The target was a phosphotransferase from Vibrionaceae.

Target sequence: MLSADEKEKAAVIERLRPDFIIKQAEFLEGGLSNRCMKLTAEDGRQFVWRPEAASAKAFGLSRDNEFEALTVASKAGLTVQPVKRYPEGLLNPWIEGETMAEASLDIAATLQAKIHEMPALSNTFDPFDKGLVYFSNLSASSLNDSLKAVHEHLQKHRFTSGLPLATCHYDLGYYNFIRQTNGEIKVIDWEYAAFGDPAMDLVMTSLANGLDLETLVNRYCQIRRIDSVADWQNACRQWLPVANYLGGLWYALGFELYGDEIYRERSVFFLEKAEGHMAV

Starting binder sequence: MKKKMTKEEEERREVKEIALNYQLPYRGGGFSSYGKDPNESKEVREFFYAIITNKLKSKKEFLKEINKLLKKISKEEHPKSYIFLKKAKKALQ

Modelled complex:
């Protein structure tokens, strides 16, 4: 009798048999239970299998949106062409290289500028709509007075920047950068990618990399030759509490799904910062 | 009037805040890097968890453990853990 893990691997191997003969499947570690696998085909080719995940509904994610984003980004040289979209998941090439341990201001700003100049995606992102999705998926036991207050305030006072929308990654952190031996950086994990507010993307990039927001925005505007730097700085400053609110909700929901105490601690951390930035 | 924290409680809170600012990125990091963080040391993960669960008592104890861990790991094998430890050490000095 095969274990649950062995059954899952066997199902993937069988699903791919019309296209590839897979000789080895290994679960990837180090993250939430998304059940991603490294696959090695008989011909030596290697892949990442990204299955449909039970958590996708909770976070409002779609492998179809991810597939589109990868296709557009590969044409821009930012990632590699996805292999194939199956009903059960997404098959990508394995990208050789080293996952980065941090990103400099210049690397983050340069990648951000390139992404924001890509063609539009069909998927759109509204931070407040996403907040409603996360909030609605939380159990009553996760809703405290602080979280409710932050949620109600921000949903009542929905900010817009007026900046032109752009294609955004919305999770552009060093942990998603693979440096290849030729020095090129490939960006992975496009599951949050969408057409939306580019200043929100800059704020999320600042938080993901531990970079100074004002300095990141200045460098980004320099690269893109944006004259209206003050407008971008103001937009980013106003998005900051919204980004902290979304991060707090994301970690609260992650705690309900996975039970890791670090998610609870991160949720409190972000929600306190969101509350501290708000006028009450 | 809020209850005053002891000096030890204040130090633990400060240490926890430092750890939360430097160890994990905005959206859970390692989950999205092919699901594995090959650079994170098991010992450093256990140390980080001890911080989060308030098992370390003081800045002095915290710094002692950081120095011990820095002797055990290398930047080449565990760059994220190494970077965390160096930043945490600097922030506490």
């Amino acid at each position: 009798m095969l274990s649950a893990d062995e059954k899952e691997k066997a199902a993937v191997i069988e699903r791919l048999r019309p296209d590839f003969i897979i000789k080895q499947a290994e679960f990837l570690e180090g993250g939430l239970s998304n059940r991603c696998m490294k696959l090695t085909a008989e011909d030596g080719r290697q892949f990442v299998w990204r299955p449909e995940a039970a958590s996708a509904k909770a976070f409002g994610l779609s492998r179809d949106n991810e597939f589109e984003a990868l296709t557009v980004a590969s044409k821009a040289g930012l990632t590699v062409q996805p292999v194939k979209r199956y009903p059960e998941g997404l098959l990508n090439p394995w990208i050789e290289g080293e996952t980065m341990a941090e990103a400099s201001l210049d690397i983050a700003a340069t990648l951000q500028a390139k992404i924001h100049e890509m063609p539009a995606l069909s998927n759109t992102f509204d931070p407040f709509d996403k907040g409603l999705v996360y909030f609605s998926n939380l159990s009553a036991s996760s809703l405290n007075d602080s979280l409710k207050a932050v949620h109600e305030h921000l949903q009542k006072h929905r900010f817009t920047s007026g900046l032109p929308l752009a294609t955004c990654h919305y999770d552009l952190g060093y942990y998603n950068f693979i440096r290849q031996t030729n020095g090129e950086i490939k960006v992975i994990d496009w599951e949050y990618a969408a057409f939306g507010d580019p200043a929100m993307d800059l704020v999320m990039t600042s938080l993901a990399n531990g970079l100074d927001l004002e300095t990141l925005v200045n460098r980004y505007c320099q690269i893109r030759r944006i004259d209206s730097v003050a407008d971008w700085q103001n937009a980013c400053r106003q998005w900051l509490p919204v980004a902290n609110y979304l991060g707090g909700l994301w970690y609260a929901l992650g705690f309900e799904l996975y039970g890791d105490e670090i998610y609870r601690e991160r949720s409190v951390f972000f929600l306190e910062k969101a509350e501290g930035h708000m006028a009450v | 009037m809020k209850k005053k924290m002891t000096k030890e409680e204040e130090e633990r809170r400060e240490v926890k805040e430092i750890a939360l600012n430097y160890q994990l990125p905005y959206r859970g990091g390692g989950f999205s890097s092919y699901g594995k963080d090959p650079n994170e040391s098991k010992e450093v993960r256990e140390f980080f968890y001890a911080i989060i669960t308030n098992k370390l008592k003081s800045k002095k104890e915290f710094l002692k453990e950081i120095n011990k861990l820095l002797k055990k790991i290398s930047k080449e094998e565990h760059p994220k853990s190494y970077i965390f430890l160096k930043k945490a050490k600097k922030a506490l000095q």

All structures and binding effects described here were predicted by computation, not measured.

The first mutant, N21F, left the modelled interaction about as strong as before. In the binder's first helix, N21 had only grazed target R266 and F269, whereas the phenylalanine packed against F269. Binder E17 and L20 already covered that ring, so further packing may have been redundant. The starting design remained the incumbent.

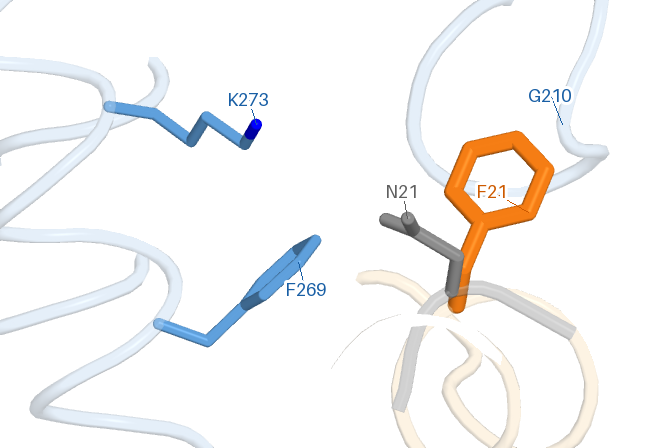
N21F is shown near target F269 and K273, with the old side chain gray, the new one orange and target residues blue. Throughout, dashed lines are the polar contacts of just the one model drawn; a bond that most other predictions lack is treated as absent in the text.

With R13Y/F62Y/H78F, the modelled interaction became much stronger. In helix 1, R13 had made no stable contact, while the tyrosine packed on target F269. Binder positions 62 and 78 had no lasting target contact before or after. Elsewhere, binder L24 gained packing on target Y251, and binder Y34 exchanged target W94 for R50. The new aromatic contact was a plausible contributor, but no mutation could be credited alone. This mutant became the incumbent, and all three mutations were carried forward.

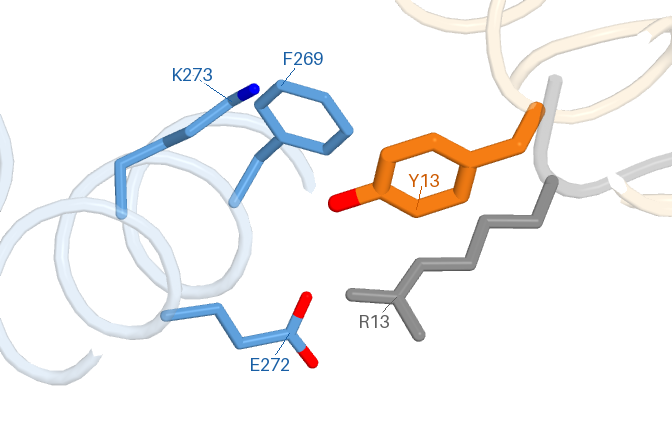
R13Y is shown near target F269, E272 and K273, with the old binder laid onto the new pose.

N21D/L24W/F84L was expected to hurt considerably and was discarded. Binder L24, in the loop after helix 1, had packed among target Y251, I262, Y263 and R266, with backbone hydrogen bonds to Y251 and R266. The tryptophan lay instead against A208, Y251 and F270, and the pose shifted, perhaps to accommodate its bulk. Binder D21 lacked the hydrogen bond that the incumbent's N21 made to target R266, and L84 lost the phenylalanine's packing on target Y174.

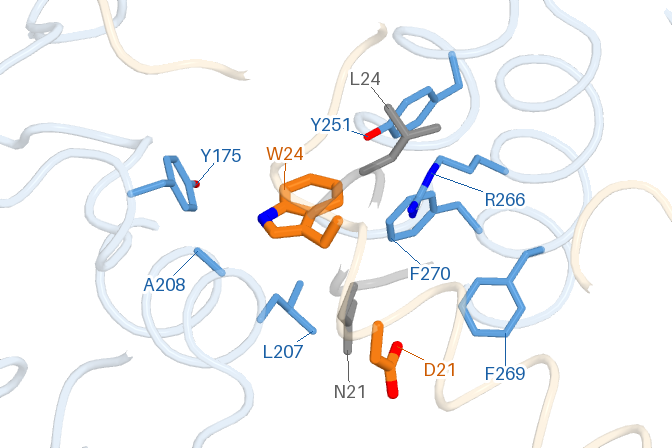
L24W and N21D are shown with target A208, Y251, R266, F269 and F270.

Y13I made no appreciable difference to the modelled interaction, and the incumbent kept Y13. Isoleucine packed on target F269 as tyrosine had, although binder L24 lost its backbone hydrogen bond to target Y251. A nonpolar contact, aromatic or aliphatic, appeared sufficient at position 13.

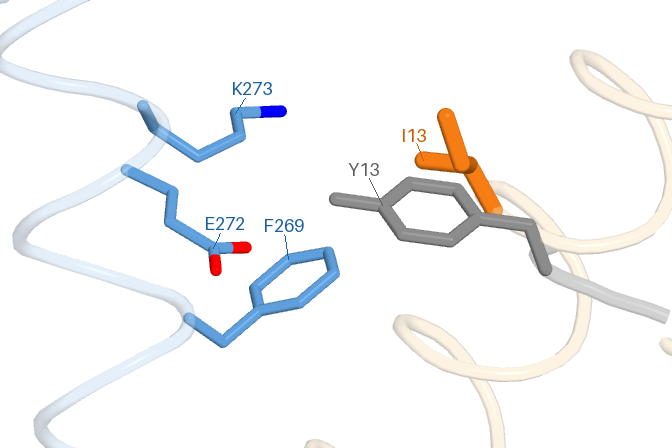
Y13I is shown beside target F269, E272 and K273.

The modelled interaction weakened with E17I/L24F/Y34F, which was not retained. Binder I17 still packed on target F269 but could not form the glutamate's salt bridge with K273. Binder F24 kept much of the leucine's packing but lost the backbone hydrogen bond to target Y251. Binder Y34, in the same loop, had lain against target V48, R50, N92, I95 and I188, a patch mostly on strands, which the phenylalanine left altogether. Any of these losses could have contributed.

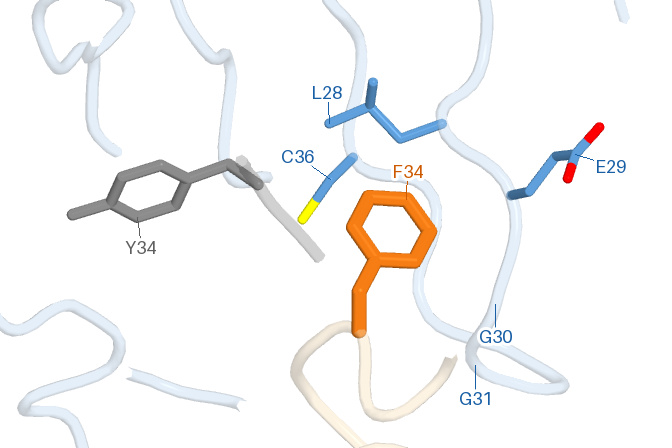
Y34F is shown near target L28, E29 and G30, with the old binder laid onto the new pose.

S33Y/I52K/K80W was predicted to hurt severely and was dropped. In the incumbent, binder S33 barely reached target L28, I52 in helix 2 packed on target I262 and E265, and K80 in helix 4 packed on target A101 and Y174. The mutant could not be placed reliably on the target, so its contacts offered no explanation. Added bulk or a charge at a packing position could have been responsible.

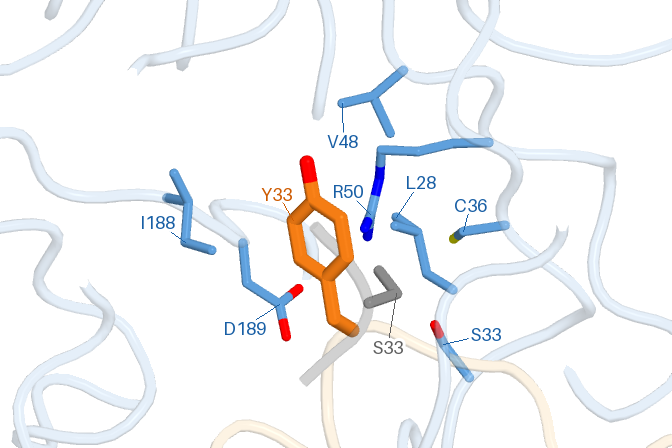
S33Y is shown with target L28, V48, R50, I188 and D189.

Y26S weakened the modelled interaction, and the tyrosine stayed. This binder loop residue had filled a largely hydrophobic pocket formed by target M204, L207, A208, G247 and F270, and had hydrogen bonded to the backbone of A243. The serine instead touched target Y175 and hydrogen bonded to D189, while the neighbouring binder residues L24 and P25 lost contacts. A small polar side chain apparently could not replace the ring that anchored this stretch.

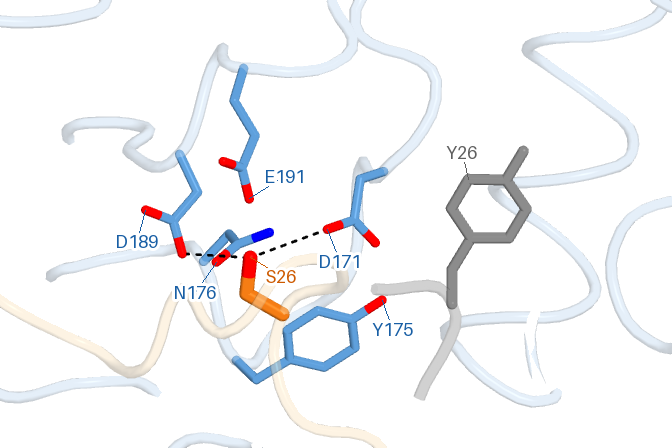
Y26S is shown near target D171, Y175 and D189, with the old binder laid onto the new pose.

K80M was expected to hurt greatly, leaving the incumbent unchanged. Methionine packed on target A101 and Y174 just as lysine had, so the contacts did not explain the result. The positive charge may have mattered near acidic target residues such as E102, although no salt bridge from K80 was identified.

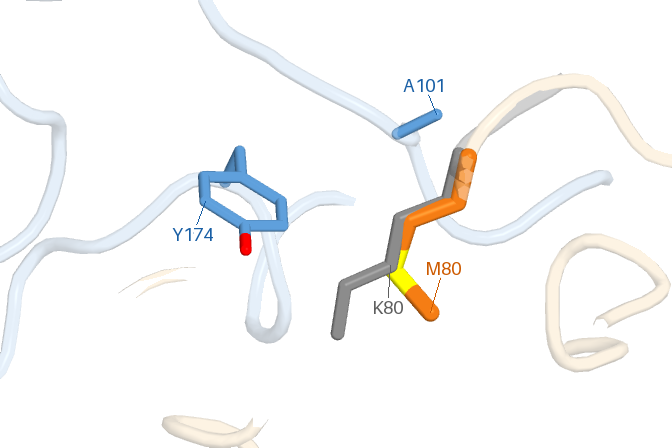
K80M is shown against target A101 and Y174.

For L24K/Y34F/K80R, the modelled interaction was weaker, and none of the mutations was kept. Binder K24 left the leucine's site around target Y251, I262 and Y263, which probably suited a charge poorly, and contacted Y175 instead. Binder F34 retained only target V48 and I188 as packing partners. Binder R80 preserved the lysine's charge and packing and added a hydrogen bond to target Y174, making positions 24 and 34 the likelier sources of the loss.

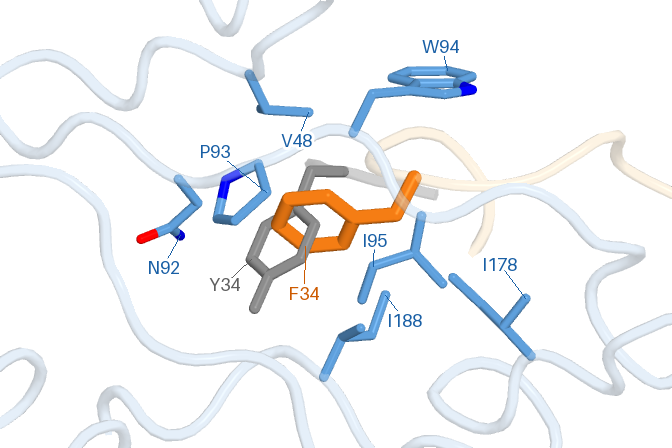
Y34F is shown among target V48, N92, I95 and I188.

A much weaker modelled interaction followed from E17R/Y49H/F84I, which was rejected. Binder R17 lost both the packing on target F269 and the salt bridge to K273, which would be expected to repel an arginine. Binder I84 no longer reached target Y174. In helix 2, binder H49 kept the tyrosine's packing on target I262 and added a hydrogen bond to D260. Binder S32 and S33 also gained hydrogen bonds, but these additions evidently did not offset the losses.

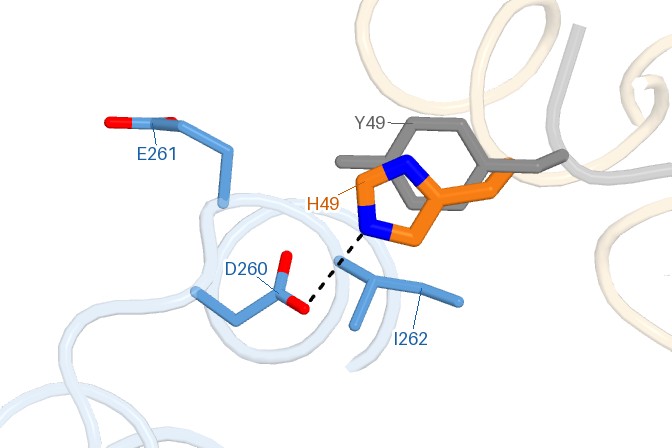
Y49H is shown beside target D260, E261 and I262.

L24K/R27M/G35N was predicted to hurt substantially, and the incumbent stood. Binder K24 again abandoned the leucine's site for target Y175. Binder R27 had packed on target D171, Y192 and W250, of which methionine kept only W250. Binder G35 had lain close to target W94, T99 and I178, whereas asparagine merely brushed L28. The pose shifted, and binder P25 and G28 lost their backbone hydrogen bonds to target Y251. The mutations' separate effects could not be resolved.

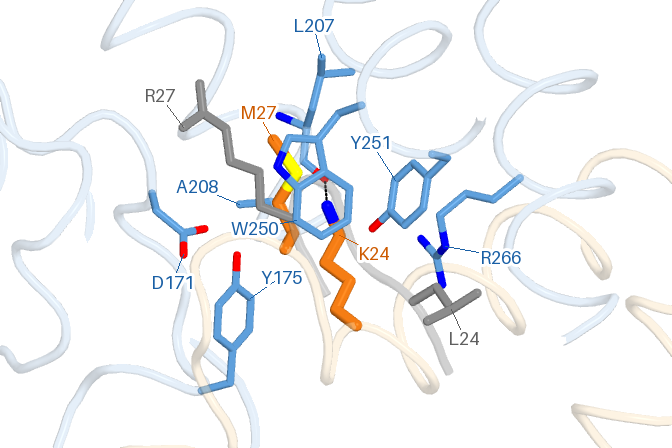
R27M and L24K are shown with target D171, Y175, W250 and Y251.

G35V alone made the modelled interaction far weaker and was not adopted. The glycine had touched the target only lightly, and valine made no stable contact. The pose shifted, however, and the adjacent binder Y34 lost target V48 and R50. Glycine may have allowed a backbone conformation or close approach that a larger residue could not, consistent with the shift in the mutant containing G35N.

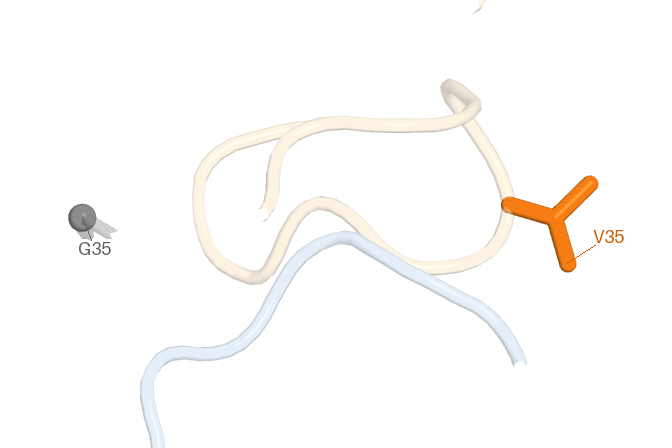
G35V is shown with the old binder laid onto the new pose and no target residue close enough to be drawn.

K36Y was expected to hurt, so the lysine was retained. In the incumbent, this binder loop residue packed on target E98 and formed a salt bridge with it, while the tyrosine only skimmed target E29 and G30. The pose moved, and binder L24 lost its backbone hydrogen bonds to target Y251 and R266. The charge pair may have helped to hold the loop in place.

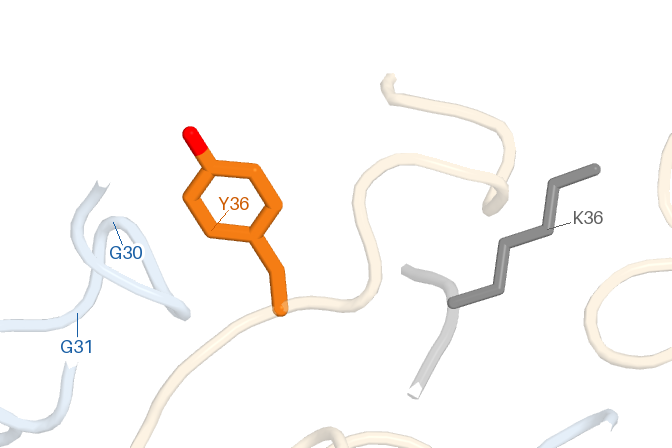
K36Y is shown near target G30 and G31, with the old binder laid onto the new pose.

With I83K, the modelled interaction was essentially unchanged, and the incumbent kept I83. The lysine in helix 4 preserved the packing on target E102 and added a salt bridge to it. Meanwhile, binder F84 lost target Y174, and binder Y34 traded target R50 for W94. The charge pair may have been offset by these changes, or worth little if exposed to solvent.

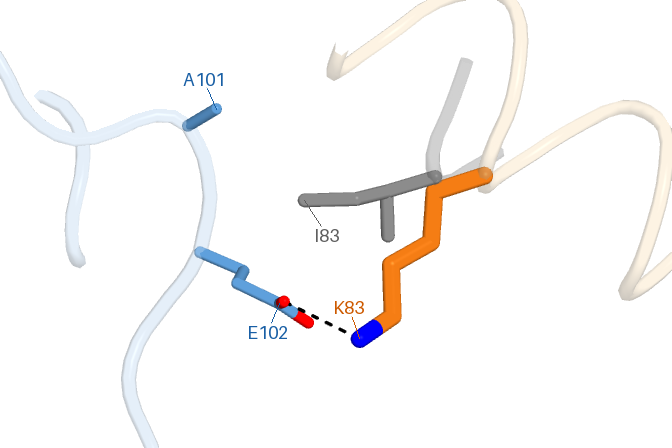
I83K is shown next to target A101 and E102.

The modelled interaction became much weaker with Y26H/R27K/K80A, which was set aside. Binder H26 was out of the tyrosine's hydrophobic pocket and barely met target G30. Binder K27 kept none of the arginine's contacts, and A80 retained target A101 but not Y174. The pose also shifted. The result agreed with the single mutants at positions 26 and 80, but did not isolate the effect of R27K.

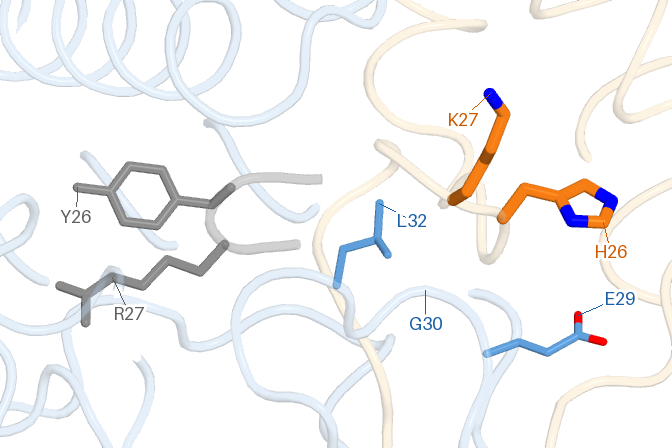
Y26H and R27K are shown near target E29, G30 and L32, with the old binder laid onto the new pose.

R27I was expected to help, and this mutant became the incumbent. Isoleucine packed on the same target residues as arginine: D171, Y192 and W250. Nearby backbone hydrogen bonds rearranged, as binder L24 and G28 lost theirs to target Y251, while binder P25 gained one to target R266 and binder Y26 one to target Y175. The incumbent's arginine had formed no salt bridge with D171, so a compact, branched hydrophobe may have suited the aromatic surroundings better. The methionine and lysine tried earlier had packed less fully, though both came with other mutations.

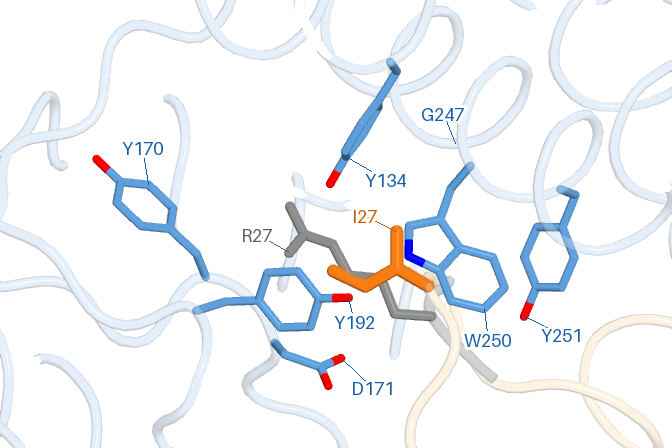
R27I is shown among target D171, Y192, W250 and Y251.

The best design overall carried R13Y/R27I/F62Y/H78F. Its modelled interaction was much stronger than that of the starting design, and its interface was predicted with confidence.

Final binder sequence: MKKKMTKEEEERYEVKEIALNYQLPYIGGGFSSYGKDPNESKEVREFFYAIITNKLKSKKEYLKEINKLLKKISKEEFPKSYIFLKKAKKALQ

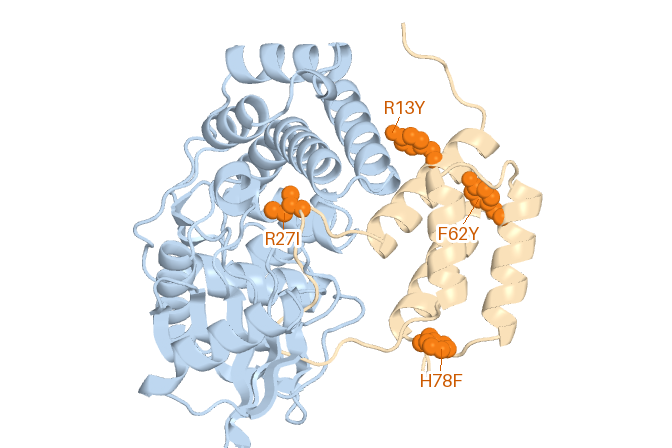
The final complex is shown with the target pale blue, the binder pale orange and side chains that differ from the start as orange spheres.

Taken together, the predictions favored an interface centred on the binder loop after helix 1. They supported tyrosine at position 26 for the pocket around target M204, L207 and F270, and isoleucine at 27 against target Y192 and W250. Glycine was preferred at 35 and lysine at 36, although in the final model K36 bonded to target G97 and T99 through its backbone rather than pairing with E98. Leucine at 24, beside target Y251, and tyrosine at 34, on the target's strands, also appeared worth keeping, though both were changed only in combination.

On the binder helices, the predictions favored lysine at 80 and accepted tyrosine or isoleucine at 13, against target F269. With less direct evidence, they supported glutamate at 17 opposite target K273 and phenylalanine at 84 on target Y174. They argued against shrinking residue 26, enlarging residue 35, removing the positive charge at 36 or 80 and, more tentatively, placing bulk or charge at 24. Extra packing at 21 and an extra salt bridge at 83 brought no predicted benefit.